# Fitting a helical minibinder to a hemerythrin-like protein

The starting design is a helical minibinder of 86 residues with no reliably predicted position on its target, a hemerythrin-like domain-containing protein from Rhodocyclales.

Target: MTAMQQAIAIIKDEHQSMGAVLKGLQAHVEAVREGRDKPDFPLFQAMFDYIETIPDRVHHPKEDEYLFRLLRLRSDEANVILDELEGQHDVCATLLSSVRKAMASYRETGELAGFERSLQAYATFLWEHMRKEEELVLPLAEKHLTGEDWEAIHAAFQANRSQAW

Starting design: MDEEIEGMTPEEAIEAIEEAIEQIEELIEEVEEPFENLFLYKMAVRKFKELEEEFKTAKPEELREILAELRKVRNELKLLRYVLEQ

Predicted structure:
Amino acid sequence: MTAMQQAIAIIKDEHQSMGAVLKGLQAHVEAVREGRDKPDFPLFQAMFDYIETIPDRVHHPKEDEYLFRLLRLRSDEANVILDELEGQHDVCATLLSSVRKAMASYRETGELAGFERSLQAYATFLWEHMRKEEELVLPLAEKHLTGEDWEAIHAAFQANRSQAW
Amino acid sequence: MDEEIEGMTPEEAIEAIEEAIEQIEELIEEVEEPFENLFLYKMAVRKFKELEEEFKTAKPEELREILAELRKVRNELKLLRYVLEQ
Repeated sequence: MTAMQQAIAIIKDEHQSMGAVLKGLQAHVEAVREGRDKPDFPLFQAMFDYIETIPDRVHHPKEDEYLFRLLRLRSDEANVILDELEGQHDVCATLLSSVRKAMASYRETGELAGFERSLQAYATFLWEHMRKEEELVLPLAEKHLTGEDWEAIHAAFQANRSQAW
Repeated sequence: MDEEIEGMTPEEAIEAIEEAIEQIEELIEEVEEPFENLFLYKMAVRKFKELEEEFKTAKPEELREILAELRKVRNELKLLRYVLEQ
């Protein structure tokens, strides 16, 4: 596999992991709403901590510093979508904080619907964010980035696999 | 750290750690095949193996943190089990 193919596979794999977290959280909330399960607040807390740690501290900085920066150096074609996605990276912590607050309110009041809506809005935001990266940014990166660019991107994302967890 | 964990004696923490390890091993058997290539799964298992090694030489004051970290790994694997139920 080329460095490009390897880098893209890592990026998509990290997106799939985030998607699995969102699906699992929503599945658990649905089970609680339907009376099939009791709310597992330690589970919610652990998953919000995962989201805050991995996307915010590992995945997004490498997208900004390598994939997006190098693409801007090679072409202006993606600048509008890159501005949008970088802006979304900047607000992720705020959006997650809103979900944590909705969970805290649910825990205090028993009102599940507000928490479920907040989680759904967050999940929709992240699914659309990842879809735009895969459908809009990656094809332009394939078109414009050099082999040396892809080697640098692959090395940066490969480090995600070896960093302490 | 959970208040339950903070109140544990070293002996209670050891027993809880051994229980968590058994539960994690059972969860791994349930979710490994569909998720063996998923980044989340691979990192959870890597962290689990590191915690098992830390436990072998852990001092009594380290046991409660090891237990807390094992419970986080267990939650990640339980989440993947929820995904399979969909």

Nothing here is measured: the structures and the effects on binding are computed, and are at best plausible estimates. Each round makes one or more replacements in the binder and compares the outcome with the reference, the best design so far.

## Helix 3 and the far end of helix 4

Round 1. What does L40->Q do at the start of helix 3?

Result: The predicted effect is negative, and L40 stays. Glutamine puts a polar amide in place of a hydrophobic side chain, but neither design is placed reliably, so there are no contacts to explain the decline.

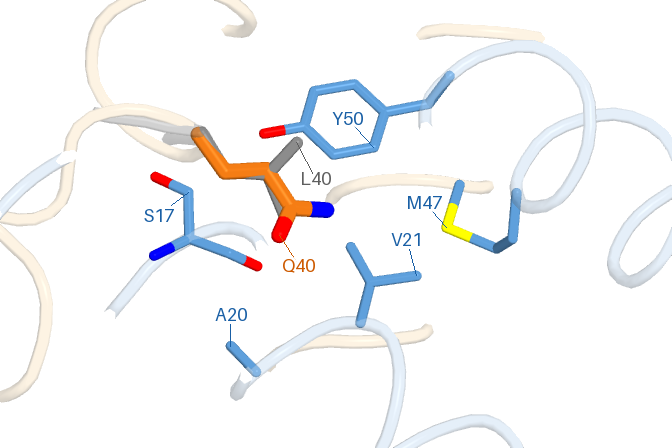
L40->Q, with the old side chain in gray, the new one in orange, and target residues S17, V21, M47 and Y50 in blue. Dashes in these pictures mark polar contacts in a single prediction; some don't hold up in repeat predictions, and the text doesn't count them.

Round 2. How does the neighboring replacement F39->H fare?

Result: The predicted effect is neutral, leaving the reference as it is. H39 makes a backbone hydrogen bond with target D13, and it rests against and hydrogen-bonds to target R161. These contacts bring no overall gain.

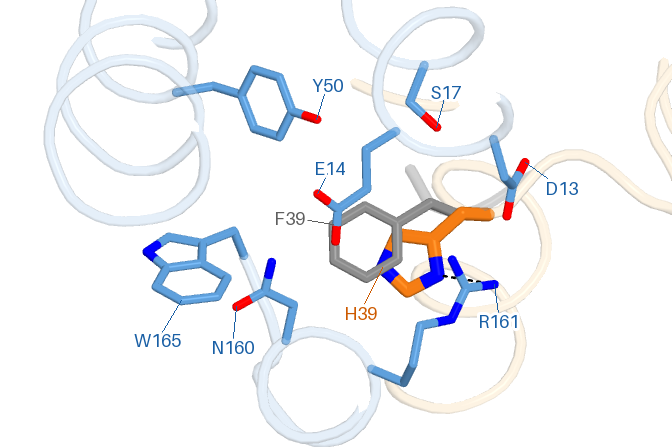
F39->H near target D13, S17 and R161.

Round 3. What follows from L80->V in helix 4?

Result: This replacement has a negative predicted effect and is dropped. The binder still has no settled position. Valine is shorter than leucine and less suited to helices, either of which might matter.

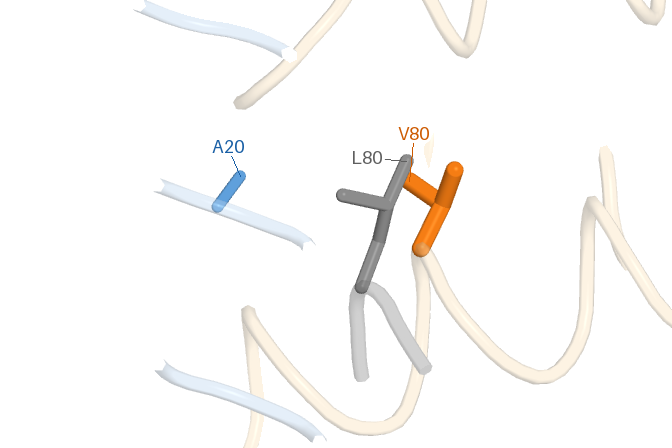
L80->V with target A20.

Round 4. What about the pair F39->H/N75->K?

Result: The predicted effect is negative, so the starting design remains the reference. No dependable contacts emerge. Since H39 alone is neutral, the cost probably comes from the lysine or from the combination.

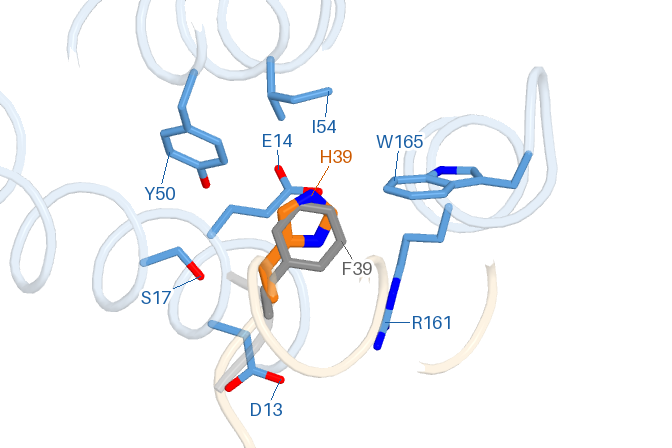
F39->H with target D13, Y50, R161 and W165.

## The middle of helix 4 and the N-terminal loop

Round 5. How does the design respond to N75->R/E76->L?

Result: The predicted effect is positive, and both replacements enter the reference. The binder now takes a defined position, with R75 against target P42 and L43, and L76 against target M47 and W165.

All four target residues are hydrophobic. Leucine plausibly suits them better than a charged glutamate, while arginine can lay its long stem on such a surface and leave its charge in water. Neither replacement is tested alone, so the credit belongs to the pair.

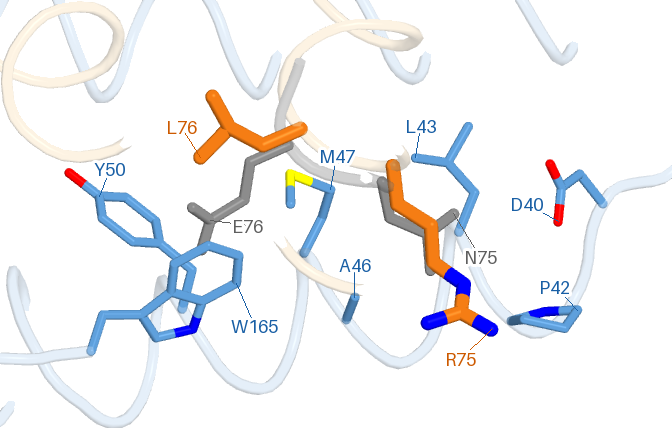
N75->R/E76->L with target P42, L43, M47 and W165.

Round 6. What happens with E69->D/K72->F, earlier in the same helix?

Result: The pair has a positive predicted effect and is carried forward. K72 only grazes target W165, whereas F72 lies against target A46 and Y50. Binder M43 meanwhile loses its contact with that tyrosine, and position 69 has no lasting contact in either form. An aromatic ring covering more nonpolar surface is the likelier explanation, although it is not isolated here.

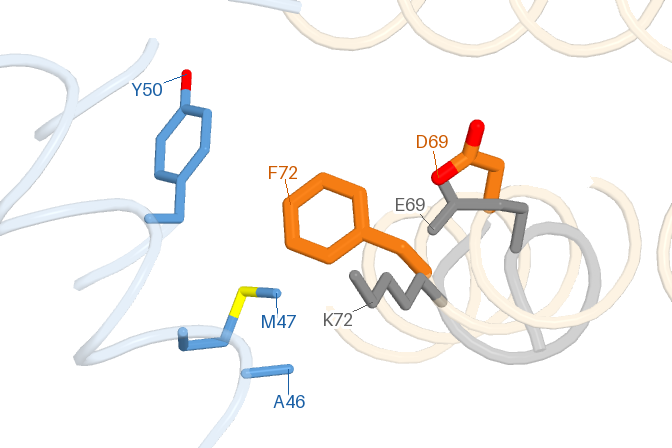
E69->D/K72->F with target A46, M47 and Y50.

Round 7. Does D2->S, in the N-terminal loop, change anything?

Result: The prediction is essentially unchanged, and D2 stays. Neither aspartate nor serine holds a contact with the target. Binder F72 loses touch with target Y50, at no evident cost.

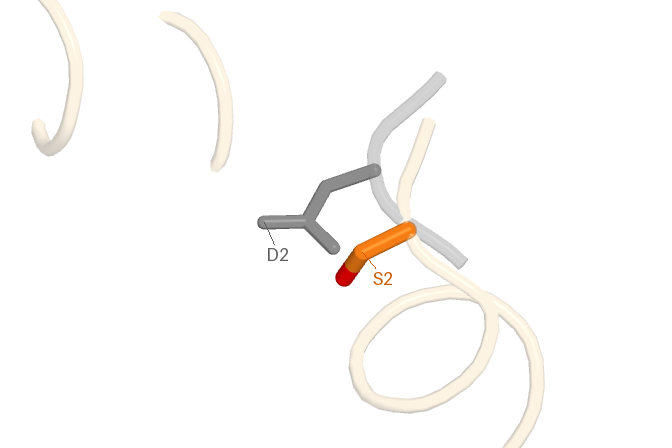
D2->S, with no target residue near enough to draw.

## The far end of helix 4 and the loop before helix 3

Round 8. What do two methionines, L79->M/Y82->M, do?

Result: Their predicted effect is strongly negative, and neither is kept. In the reference, L79 nestles among target V21, G24, L25, L43 and M47, while Y82 meets target G24, H28 and L43. The variant has no reliable placement. Methionine is hydrophobic too, which suggests that this surface needs the shape of a branched leucine, a flat ring, or both.

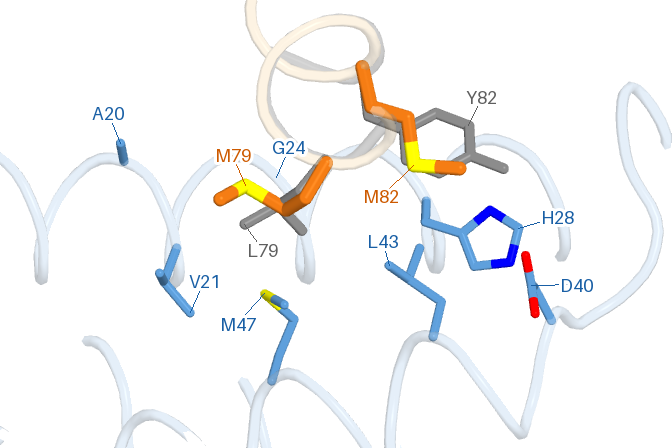
L79->M/Y82->M with target V21, G24, H28, L43 and M47.

Round 9. How does L38->N/Y82->N compare with the reference?

Result: A large negative effect is predicted, so the pair is discarded. L38 leans on target Q16 and Y82 covers the patch around target H28, but with the asparagines the binder's position becomes uncertain. Small polar amides probably cannot cover the same surface. This round and the previous one both remove Y82, which implicates the ring without proving its role.

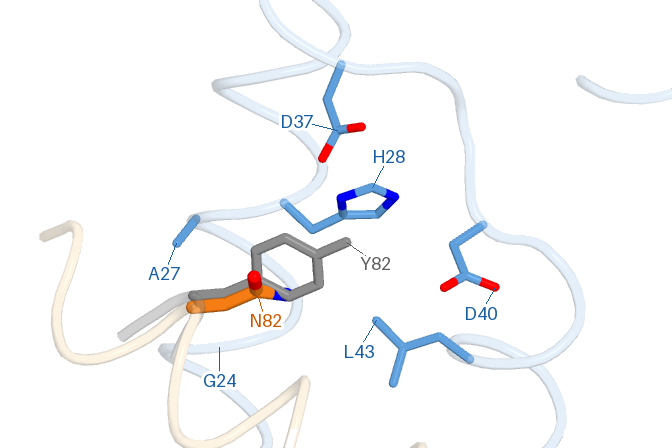
Y82->N with target G24, H28, D37 and L43.

Round 10. What comes of L38->F/K47->P?

Result: The predicted effect is sharply negative, and the reference stands. L38 touches target Q16 and K47 lies along target W165, while the variant has no defined position. Proline lacks the backbone NH needed for helical hydrogen bonding and may distort helix 3, though the bulkier F38 could also contribute.

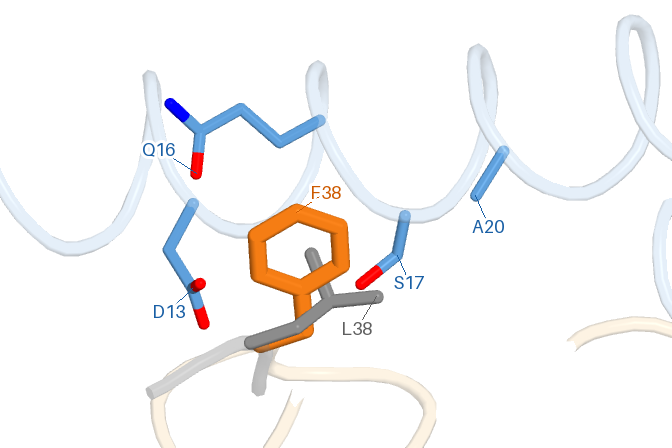
L38->F with target D13, Q16, S17 and A20.

## Along helix 3

Round 11. What is the effect of L40->I/M43->F?

Result: It is predicted to be strongly negative, and both replacements are dropped. I40 keeps the backbone hydrogen bond to target S17 and still touches target S17 and Y50, but loses target W165. F43 keeps methionine's contact with that tryptophan and adds target I54. Such modest shifts do not explain so large a decline; strain from isoleucine's branching or the rigid ring is one possibility.

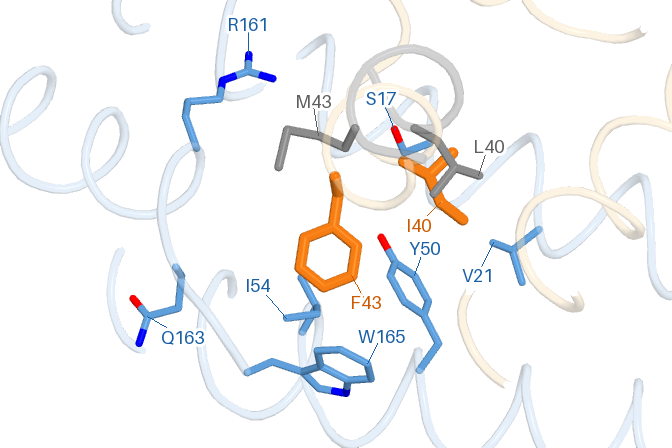
L40->I/M43->F with target S17, Y50, I54 and W165.

Round 12. How do F39->A/F72->Y act together?

Result: The predicted effect is about neutral, so both phenylalanines stay. A39 still touches target D13, but gives up the backbone hydrogen bond to it and the contact with target R161. Y72 keeps target A46 and trades target Y50 for W165, which binder V73 now also reaches. Gains may offset losses, or both positions may simply be tolerant.

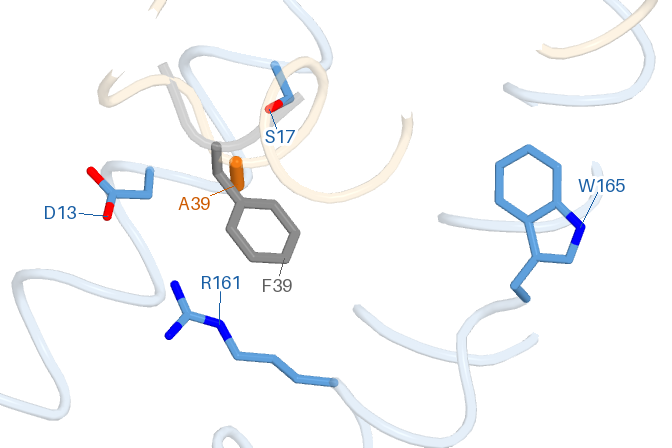
F39->A with target D13, S17, R161 and W165.

Round 13. What does M43->N do on its own?

Result: Here the predicted effect is positive, and N43 joins the reference. Both side chains rest on target W165, so that contact does not explain the gain. A compact polar residue may fit better beside this target loop, where backbone groups offer hydrogen-bonding partners.

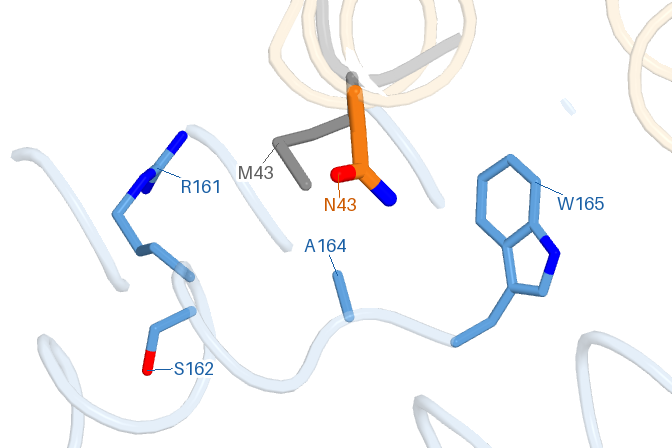
M43->N with target R161, S162, A164 and W165.

Round 14. What about F55->Y, farther along helix 3?

Result: The added hydroxyl has a positive predicted effect, and Y55 is kept. Neither ring makes a steady contact with the target. Elsewhere, binder K78 gains a contact with target L43, and binder Y82 loses a hydrogen bond to target D37. The benefit may be indirect, perhaps through how the helices settle, but the contacts leave the cause open.

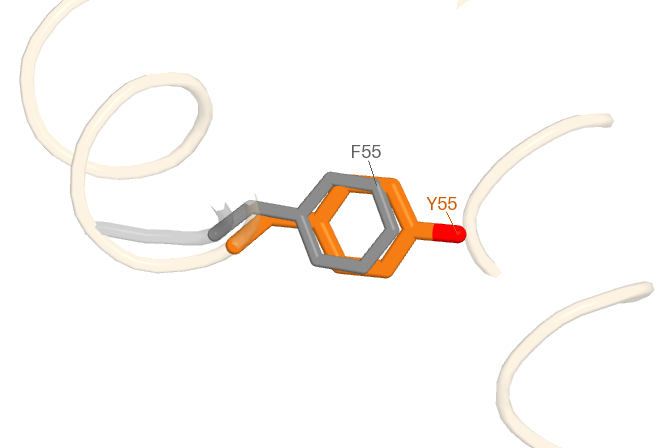
F55->Y, with no target residue close enough to show.

Round 15. How does A44->L play out?

Result: The predicted effect is negative, and A44 stays. Alanine only brushes target W165, whereas leucine presses against it. Binder L40 and N43 also gain contact with that tryptophan, but binder K47 and V73 lose it. Binder F72 leaves target M47, and binder F39 picks up target E14. The extra bulk seems to rearrange a region that already fits.

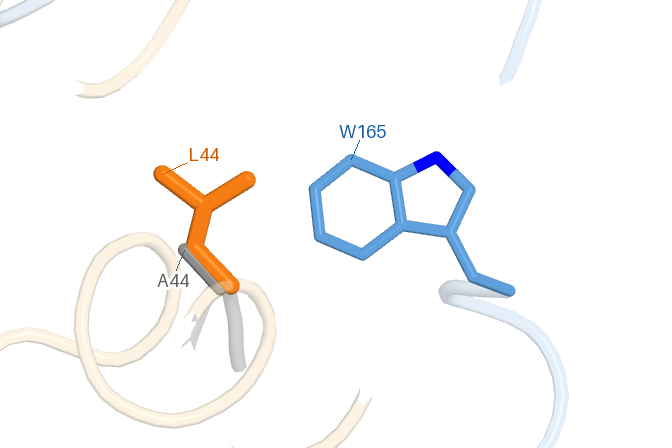
A44->L with target W165.

## The interface as a whole

The best design is the reference from round 14, which is predicted to be far better than the start. It carries M43->N/F55->Y/E69->D/K72->F/N75->R/E76->L.

Final design: MDEEIEGMTPEEAIEAIEEAIEQIEELIEEVEEPFENLFLYKNAVRKFKELEEEYKTAKPEELREILADLRFVRRLLKLLRYVLEQ

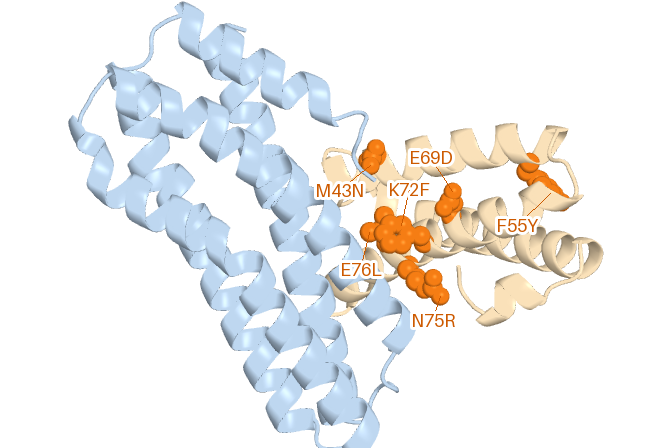
The whole final complex, with the target in pale blue, the binder in pale orange, and side chains that differ from the start as orange spheres.

The predictions favor a largely hydrophobic face on helix 4. An aromatic residue at binder position 72 and a leucine at 76 cover target M47 and W165, with the ring also reaching target A46 and Y50. Binder L79 sits among target V21, G24, L25 and M47, and binder Y82 meets target H28 and L43. Long basic side chains line the edge, where binder R75 rests on target P42 and binder K78 forms a salt bridge with target D40.

Around helix 3, the predictions favor keeping the leucines at 38 and 40 beside target S17, while position 39 appears more forgiving. Position 43 suits a small polar residue: in the final model, N43 hydrogen-bonds to the backbone of target A164. A small residue at 44 appears to leave room for target W165 to lie against binder K47, F72, V73 and L76. Away from the interface, tyrosine is preferred at 55.

The predictions argue against glutamine at 40, leucine at 44 and valine at 80. Paired replacements also warn, less specifically, against proline within helix 3, isoleucine at 40 together with a ring at 43, and giving up L38, L79 or Y82. This target appears to reward nonpolar side chains that match its shape more than added bulk.